# Side-chain changes in a minibinder directed at the ThsB TIR-like domain

A surface that mixes hydrophobic side chains with charged ones poses a double problem, because a binder must cover the former without stripping water from the latter and leaving them unpaired. The site studied here, on the Thoeris protein ThsB TIR-like domain-containing protein from Kocuria, was of this kind, with leucine and phenylalanine lying among mostly acidic neighbours.

Target sequence: MAPKTVFLAFAEQDELFRDLFTAQWARAGDQARFLDSPGDGTCPGEWKKDVRERIRACDGVIALVGGYTPDSAEALWQIRCAVDAGKPLLGLWVETGHRAKPMEMGPARCESWTWENIGDFINRL

Starting minibinder, 71 residues: SPDEDFIRALRDLGRIAEAHKEKIQRDGAAARAAGDKKYERTAREAMRRLVQVVAESHEQIVKNYREALAQ

Predicted complex (target, then binder):
Amino acid sequence: MAPKTVFLAFAEQDELFRDLFTAQWARAGDQARFLDSPGDGTCPGEWKKDVRERIRACDGVIALVGGYTPDSAEALWQIRCAVDAGKPLLGLWVETGHRAKPMEMGPARCESWTWENIGDFINRL
Amino acid sequence: SPDEDFIRALRDLGRIAEAHKEKIQRDGAAARAAGDKKYERTAREAMRRLVQVVAESHEQIVKNYREALAQ
């Protein structure tokens, strides 16, 4: 079965969690491939367009949700792109003290960062 | 193996934590040299957050290891 492609959406301040996610998931085999936003040096207009295109090409989106998320234009744009494209969307809580789901996620759920929850999401894609 | 996965996870956590610690320290030193007191407070808060995240991630790695051994 071909691996699913999943976009990781996160605030710049949560790059630590992106790094932790990808390092931990690398041991789970080839069931999913992960993408995220373009790197530094991309101008804002091109960044927003590229993010939208990447998300449209993915099978699903995982948003890393913490205290910075509601104030991050970048994180909210990534989430809006997922919702606008009708992509399956899962929120993962990255902090115990900041568990407020952004309004931009609509009906999508936020769940605890566990391999069971992540795996269940990927298997539904 | 569960032992190899556990050791690798701890090494990855250490590597990632050290890289982010160095970035926070570097950015904080630059802000202090420039007299940017707001950024200095932000750097101290980022370091406190890093310590907490590392502790939580370590606990999860140990939990995963114990679960793998129980199978």

The binder laid two helices against the target. Helix 1 met a helical stretch running from target Glu15 to Arg27, while helix 2 covered target Leu16 and Phe17 and reached the loops bearing Gln13, Asp14, Tyr68 and Glu95. Each round made one change to the running best, initially the starting design. Nothing was measured at the bench; all structures and effects on binding were computed predictions.

## 1. His20 to Lys

Binder His20, in helix 1, lay against target Glu15 and Leu16 and hydrogen-bonded to Asp19. With Lys in its place, the binder was predicted to engage the target less readily, and the change was dropped. Lys20 kept only the Leu16 contact, and binder Leu50 lost its own contact with that residue. Gains elsewhere (binder Leu13, Glu56 and Asn64 with target Leu20, Phe17 and the Trp113 backbone, respectively) apparently did not compensate. The fit of the ring may have mattered more than a positive charge near the acids.

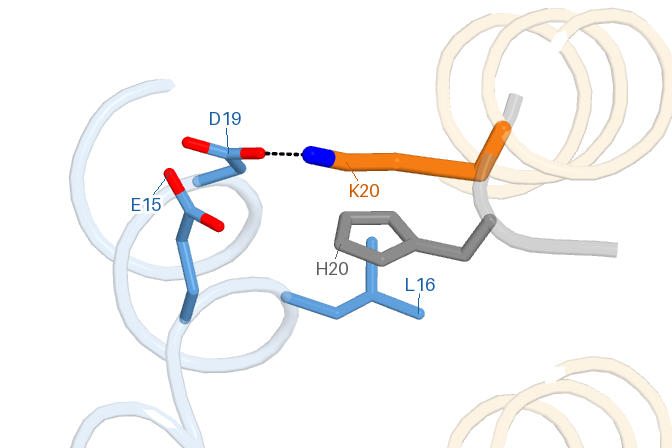
His20 to Lys, with the old side chain in gray, the new one in orange, and target Glu15, Leu16 and Asp19 in blue. In every panel, a dashed line is a polar contact in that particular model; a bond that most other predictions lack is treated as absent in the text.

## 2. Asn64 to Leu

Binder Asn64, in helix 2, only grazed target Trp115. The Leu variant was expected to leave the binder less able to bind, and was not kept. Leu64 rested against target Thr114 and Trp115, but binder Arg49 lost its hydrogen bond to the backbone of target Gln13. Extra packing at the periphery may have come at the expense of polar geometry elsewhere.

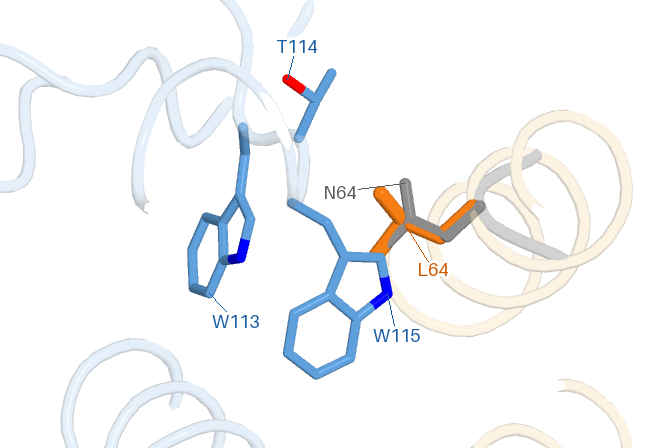
Asn64 to Leu near target Trp113, Thr114 and Trp115, with the old binder superimposed on the new pose.

## 3. Glu56 to Leu

Binder Glu56, in helix 2, made marginal contact with target Thr96. The Leu variant was predicted to bind the target worse and was set aside. No reliable bound arrangement emerged, and the faint original contact did not explain the loss.

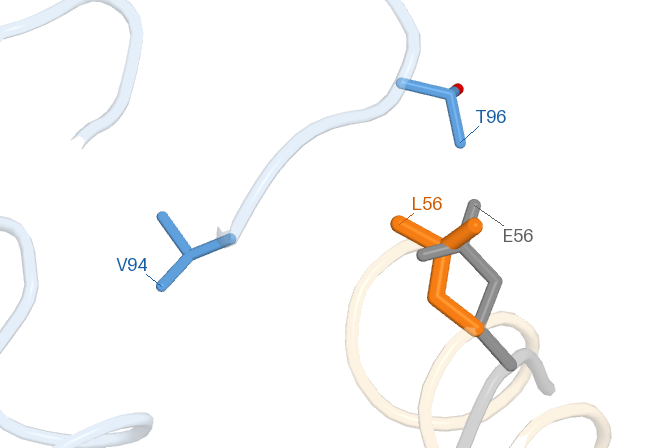
Glu56 to Leu beside target Val94 and Thr96.

## 4. Arg49 to Met

Binder Arg49, in helix 2, formed salt bridges with target Asp14 and Glu95, hydrogen-bonded to the Gln13 backbone and leaned on Tyr68. In predicted binding, Arg49 to Met made the binder inferior to the running best, so Arg stayed. The variant could not be placed with confidence. Methionine is long and flexible, but has neither the charge nor the hydrogen-bond donors that these loops presumably required.

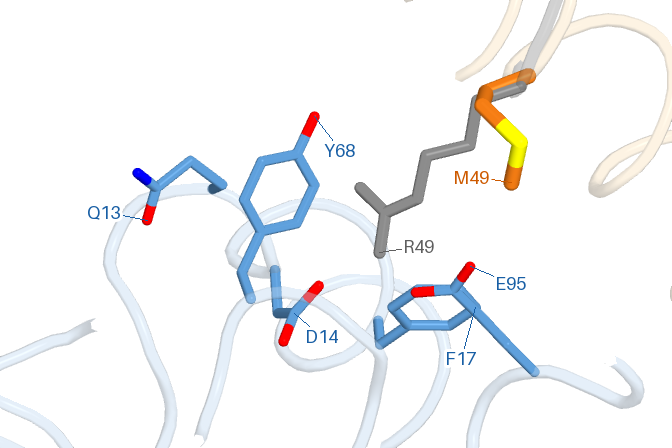
Arg49 to Met, overlaid on the earlier pose, with target Gln13, Asp14, Phe17, Tyr68 and Glu95.

## 5. Ser57 to Glu

Binder Ser57, in helix 2, scarcely reached target Leu20. The change to Glu seemed to help predicted binding greatly, and this variant became the running best. Glu57 hydrogen-bonded to target Gln24, and on helix 1 binder Asp12 gained a salt bridge with target Arg27. The longer side chain probably spanned a gap that serine could not, and may have helped to seat both helices.

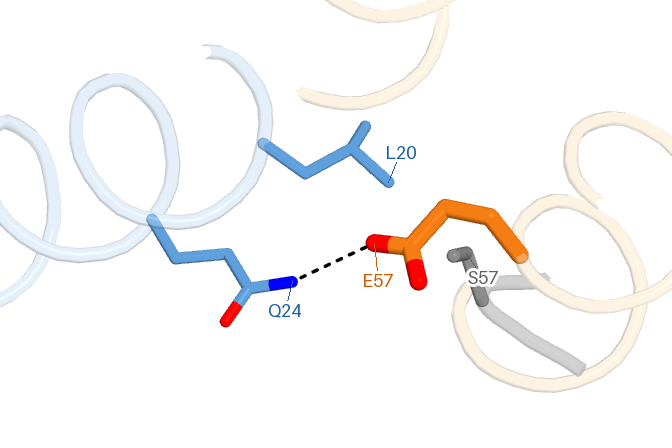
Ser57 to Glu beside target Leu20 and Gln24.

## 6. Arg49 to Ser

In the design carrying Glu57, binder Arg49 still engaged target Gln13, Asp14, Tyr68 and Glu95. Given Arg49 to Ser, the model expected greatly diminished binding, and the running best stood. No dependable pose was found. Serine is uncharged and was probably much too short to link the two acidic loops.

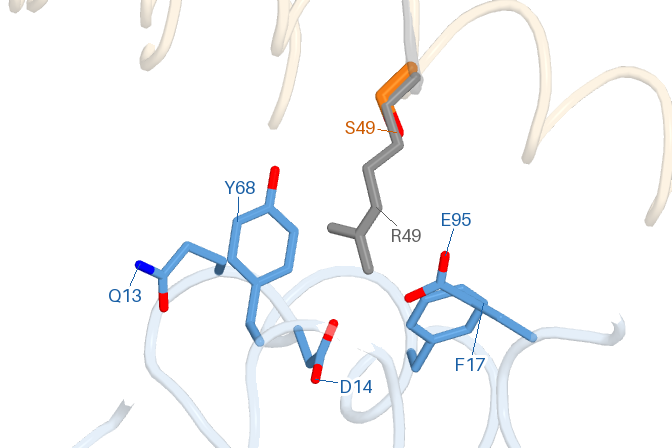
Arg49 to Ser, overlaid on the earlier pose, with target Gln13, Asp14, Phe17, Tyr68 and Glu95.

## 7. Arg49 to Gln

Binder Arg49, the partner of target Asp14 and Glu95, was changed to Gln. So modified, the binder was predicted to bind far less readily, and the change was discarded. Its placement on the target was uncertain. Glutamine can donate hydrogen bonds and reaches further than serine, which suggested that polarity without charge was insufficient here.

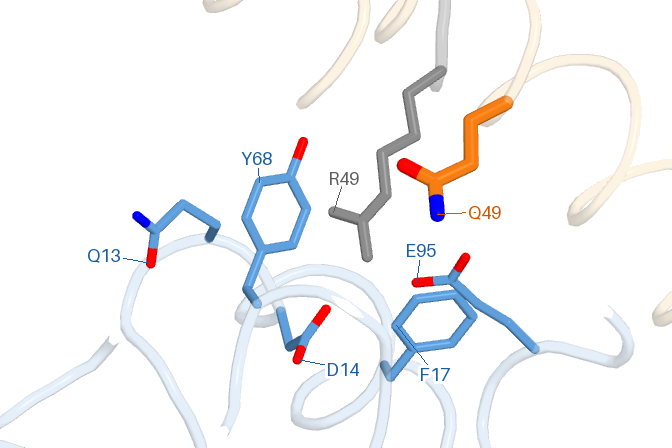
Arg49 to Gln among target Gln13, Asp14, Phe17, Tyr68 and Glu95.

## 8. Gln52 to Arg

Binder Gln52, about one helical turn from Arg49, had no persistent contact with the target. The Arg variant was predicted to leave the binder better able to bind, and was carried forward together with Glu57. Arg52 formed a salt bridge with target Glu95. Its length and charge likely allowed it to reinforce a carboxylate contact already made by Arg49.

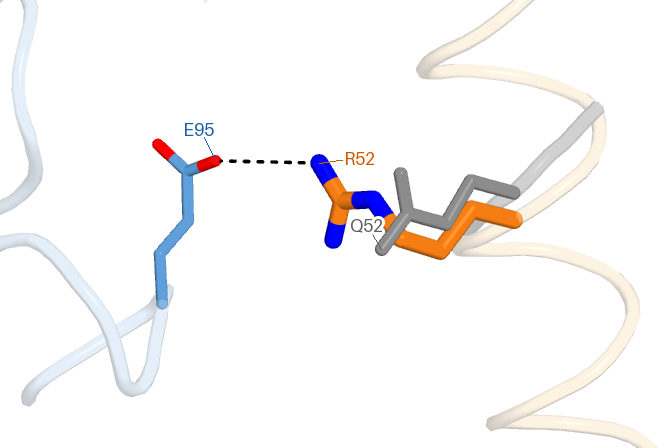
Gln52 to Arg beside target Glu95.

## 9. Ala29 to Asp

Binder Ala29, in helix 1, made no stable contact with the target. The Asp variant was computed to bind about as well, and Ala was retained. Asp29 likewise found no partner, so the added charge probably lay too far from the interface to matter.

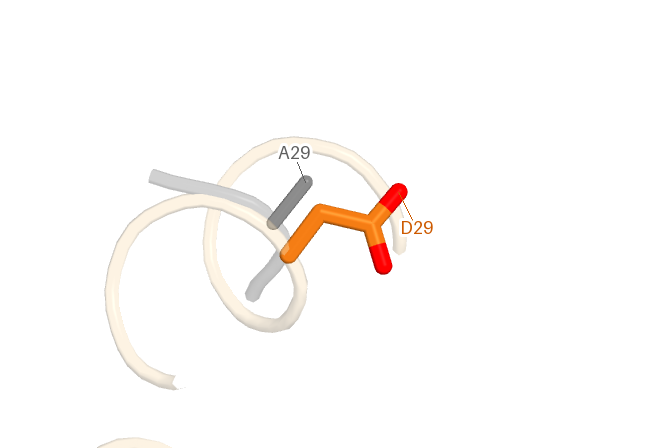
Ala29 to Asp, with no target residue near enough to be drawn.

## 10. Arg49 to Trp

Besides its polar contacts, binder Arg49 rested against the ring of target Tyr68. In terms of modelled binding, Arg49 to Trp made the binder far inferior to the running best, and it was not adopted. The model settled on no convincing pose. An indole might in principle pair with tyrosine, but it is bulky and neutral and presumably could not stand in for the salt bridges.

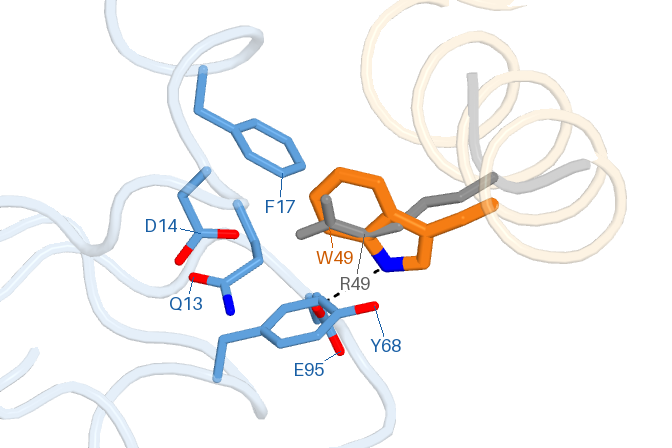
Arg49 to Trp among target Gln13, Asp14, Phe17, Tyr68 and Glu95.

## 11. His58 to Phe

Binder His58 followed Glu57 in helix 2 but had no consistent target contact. The change to Phe seemed to do essentially nothing to predicted binding, and His stayed. Phe58 did not engage the target either. Successive helical residues point about 100 degrees apart, which may explain why these neighbouring positions responded so differently.

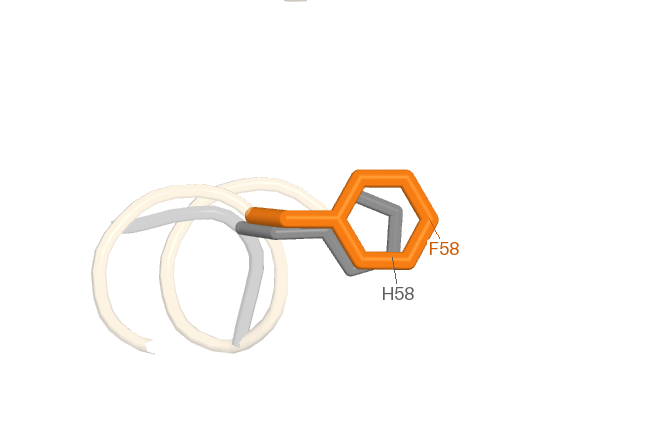
His58 to Phe, with no target residue within drawing range.

## 12. Arg49 to Lys

Binder Arg49, which joined target Asp14 and Glu95 while contacting Gln13 and Tyr68, was changed to Lys. Given this change, the model expected diminished binding, so Arg was kept. Lys49 preserved both salt bridges and touched target Phe17, but lost the Gln13 hydrogen bond and the Tyr68 packing, while binder Arg52 lost its bridge to Glu95. Positive charge thus appeared to supply part of what was needed, with the broad guanidinium group probably providing the rest.

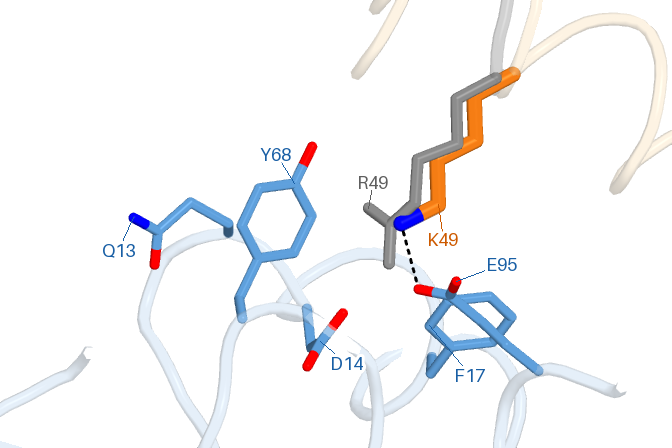
Arg49 to Lys among target Gln13, Asp14, Phe17, Tyr68 and Glu95.

## 13. Arg49 to Met, alongside Arg52 and Glu57

Binder Arg49, with the same loop contacts, was again changed to Met, now in the presence of Arg52 and Glu57. The variant was predicted to bind far worse and was rejected. The binder shifted, with Met49 lying against target Phe17 and Trp113, and binder Asp12 lost both its packing with target Ala23 and its salt bridge with Arg27. The new hydrophobic contacts apparently could not replace the charged ones in holding the binder in position.

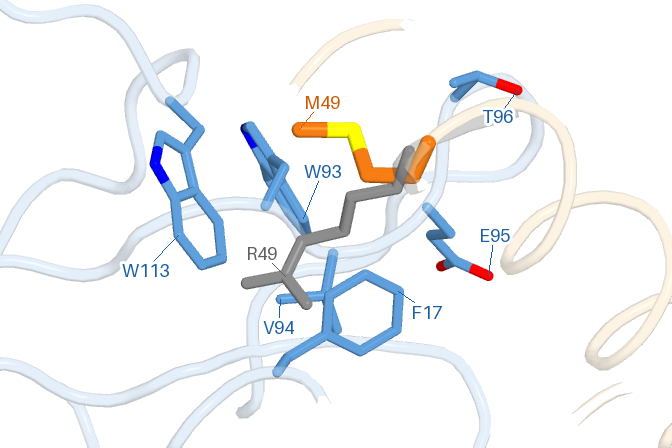
Arg49 to Met near target Phe17, Trp93, Val94, Glu95, Thr96 and Trp113, with the old binder superimposed on the new pose.

## 14. Arg49 to His

Binder Arg49, bridging the target's Asp14 and Glu95, was changed to His. For predicted binding, this left the binder far inferior to the running best, which was retained. No trustworthy complex was obtained. Histidine is shorter than arginine and mostly uncharged at neutral pH, so it probably could not satisfy both carboxylates.

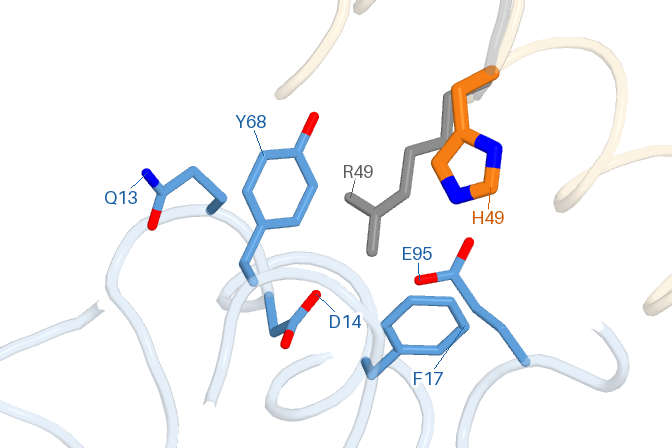
Arg49 to His, overlaid on the earlier pose, with target Gln13, Asp14, Phe17, Tyr68 and Glu95.

## 15. Ile16 to Asp

Binder Ile16, in helix 1, sat against target Asp19 and Leu20. The change to Asp seemed to hurt predicted binding severely and was not carried forward. The variant had no well-defined pose. A carboxylate here would remove hydrophobic cover from Leu20 and face the like charge of Asp19, and either effect could have contributed.

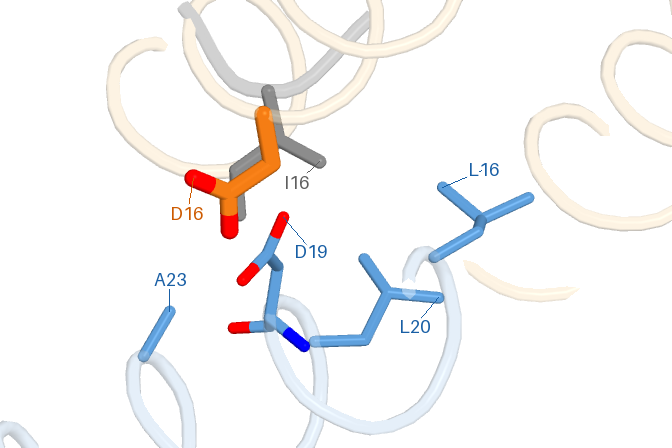
Ile16 to Asp, overlaid on the earlier pose, with target Leu16, Asp19, Leu20 and Ala23.

## 16. Arg52 to Glu

Binder Arg52 was paired with target Glu95. Given Arg52 to Glu, the model expected sharply diminished binding, and Arg remained. Glu52 made no lasting target contact. Reversing the charge removed the salt bridge and probably added repulsion from Glu95, consistent with the earlier preference for arginine over neutral glutamine.

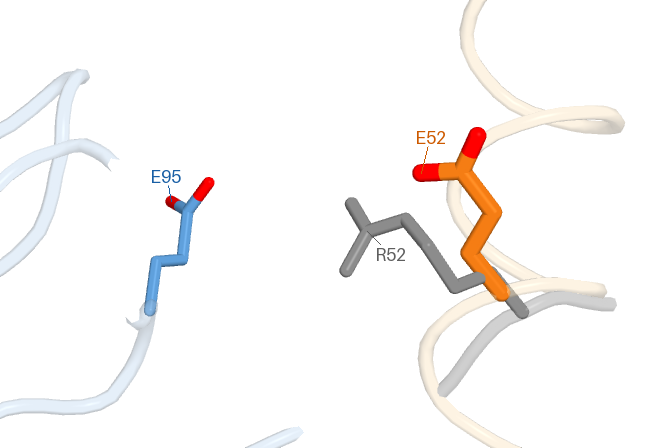
Arg52 to Glu beside target Glu95.

## 17. Val53 to Asp

Binder Val53, in helix 2, nestled against target Leu16 and Phe17. Bearing Asp instead, the binder was predicted to bind far less readily, and Val was kept. The model could not position the variant reliably. Burying a carboxylate against two nonpolar side chains would likely cost its hydration without offering a partner in return.

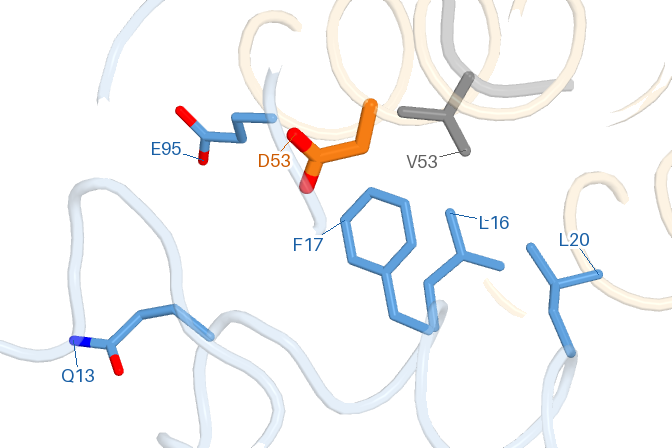
Val53 to Asp among target Gln13, Leu16, Phe17, Leu20 and Glu95.

## 18. Ile16 to His

Binder Ile16, in contact with target Asp19 and Leu20, was changed to His. The variant was expected to leave the binder much less able to bind, and the running best was unchanged. Its bound arrangement remained unresolved. Because largely neutral histidine fared poorly, as aspartate had, charge repulsion alone seemed an incomplete explanation, and loss of aliphatic packing was the likelier common cause.

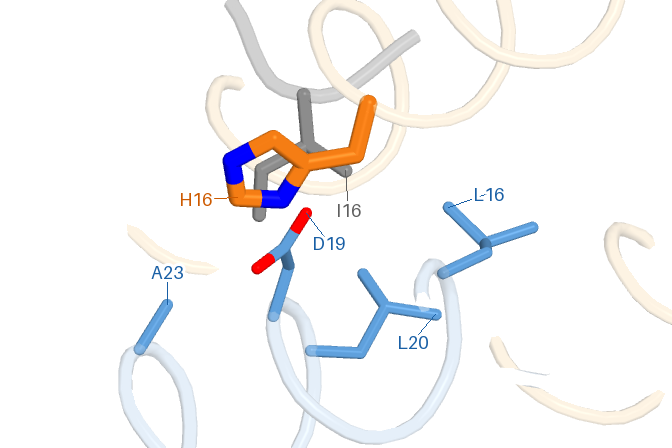
Ile16 to His among target Leu16, Asp19, Leu20 and Ala23.

## The best design and what the predictions favored

The best design of the series was that of round 8. It combined Ser57 to Glu with Gln52 to Arg, had a confidently modelled interface, and was predicted to bind far better than the starting design.

Final sequence: SPDEDFIRALRDLGRIAEAHKEKIQRDGAAARAAGDKKYERTAREAMRRLVRVVAEEHEQIVKNYREALAQ

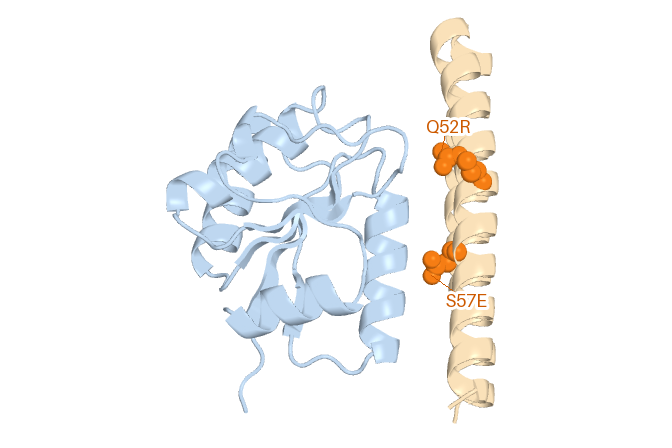
The whole final complex, with the target in pale blue, the binder in pale orange, and the side chains that differ from the start as orange spheres.

The predictions favored an aliphatic centre, with binder Ile16 over target Leu20, and binder Val53 over target Leu16 and Phe17. Binder Leu50 added to this packing but was not varied. At the acidic loops they favored arginine, at binder position 49 for target Gln13, Asp14, Tyr68 and Glu95, and at position 52 for Glu95. Every replacement tried for Arg49 lowered predicted binding, even lysine.

Along the target's helical stretch, the favored polar residues each had a specific partner: binder His20 with target Asp19, and binder Glu57 with target Gln24. In the final design Glu57 also lay against target Leu20, and binder Asp12 paired with target Arg27, although Asp12 was never tested by substitution.

The predictions argued against Asp or His at binder position 16, Lys at 20, an acid at 52 or 53, and Leu at the peripheral positions 56 and 64, while the changes at 29 and 58 made little difference. Overall, they favored a binder that kept its centre nonpolar, offered long basic side chains to the acidic loops, and reached target Gln24 with a hydrogen-bond acceptor.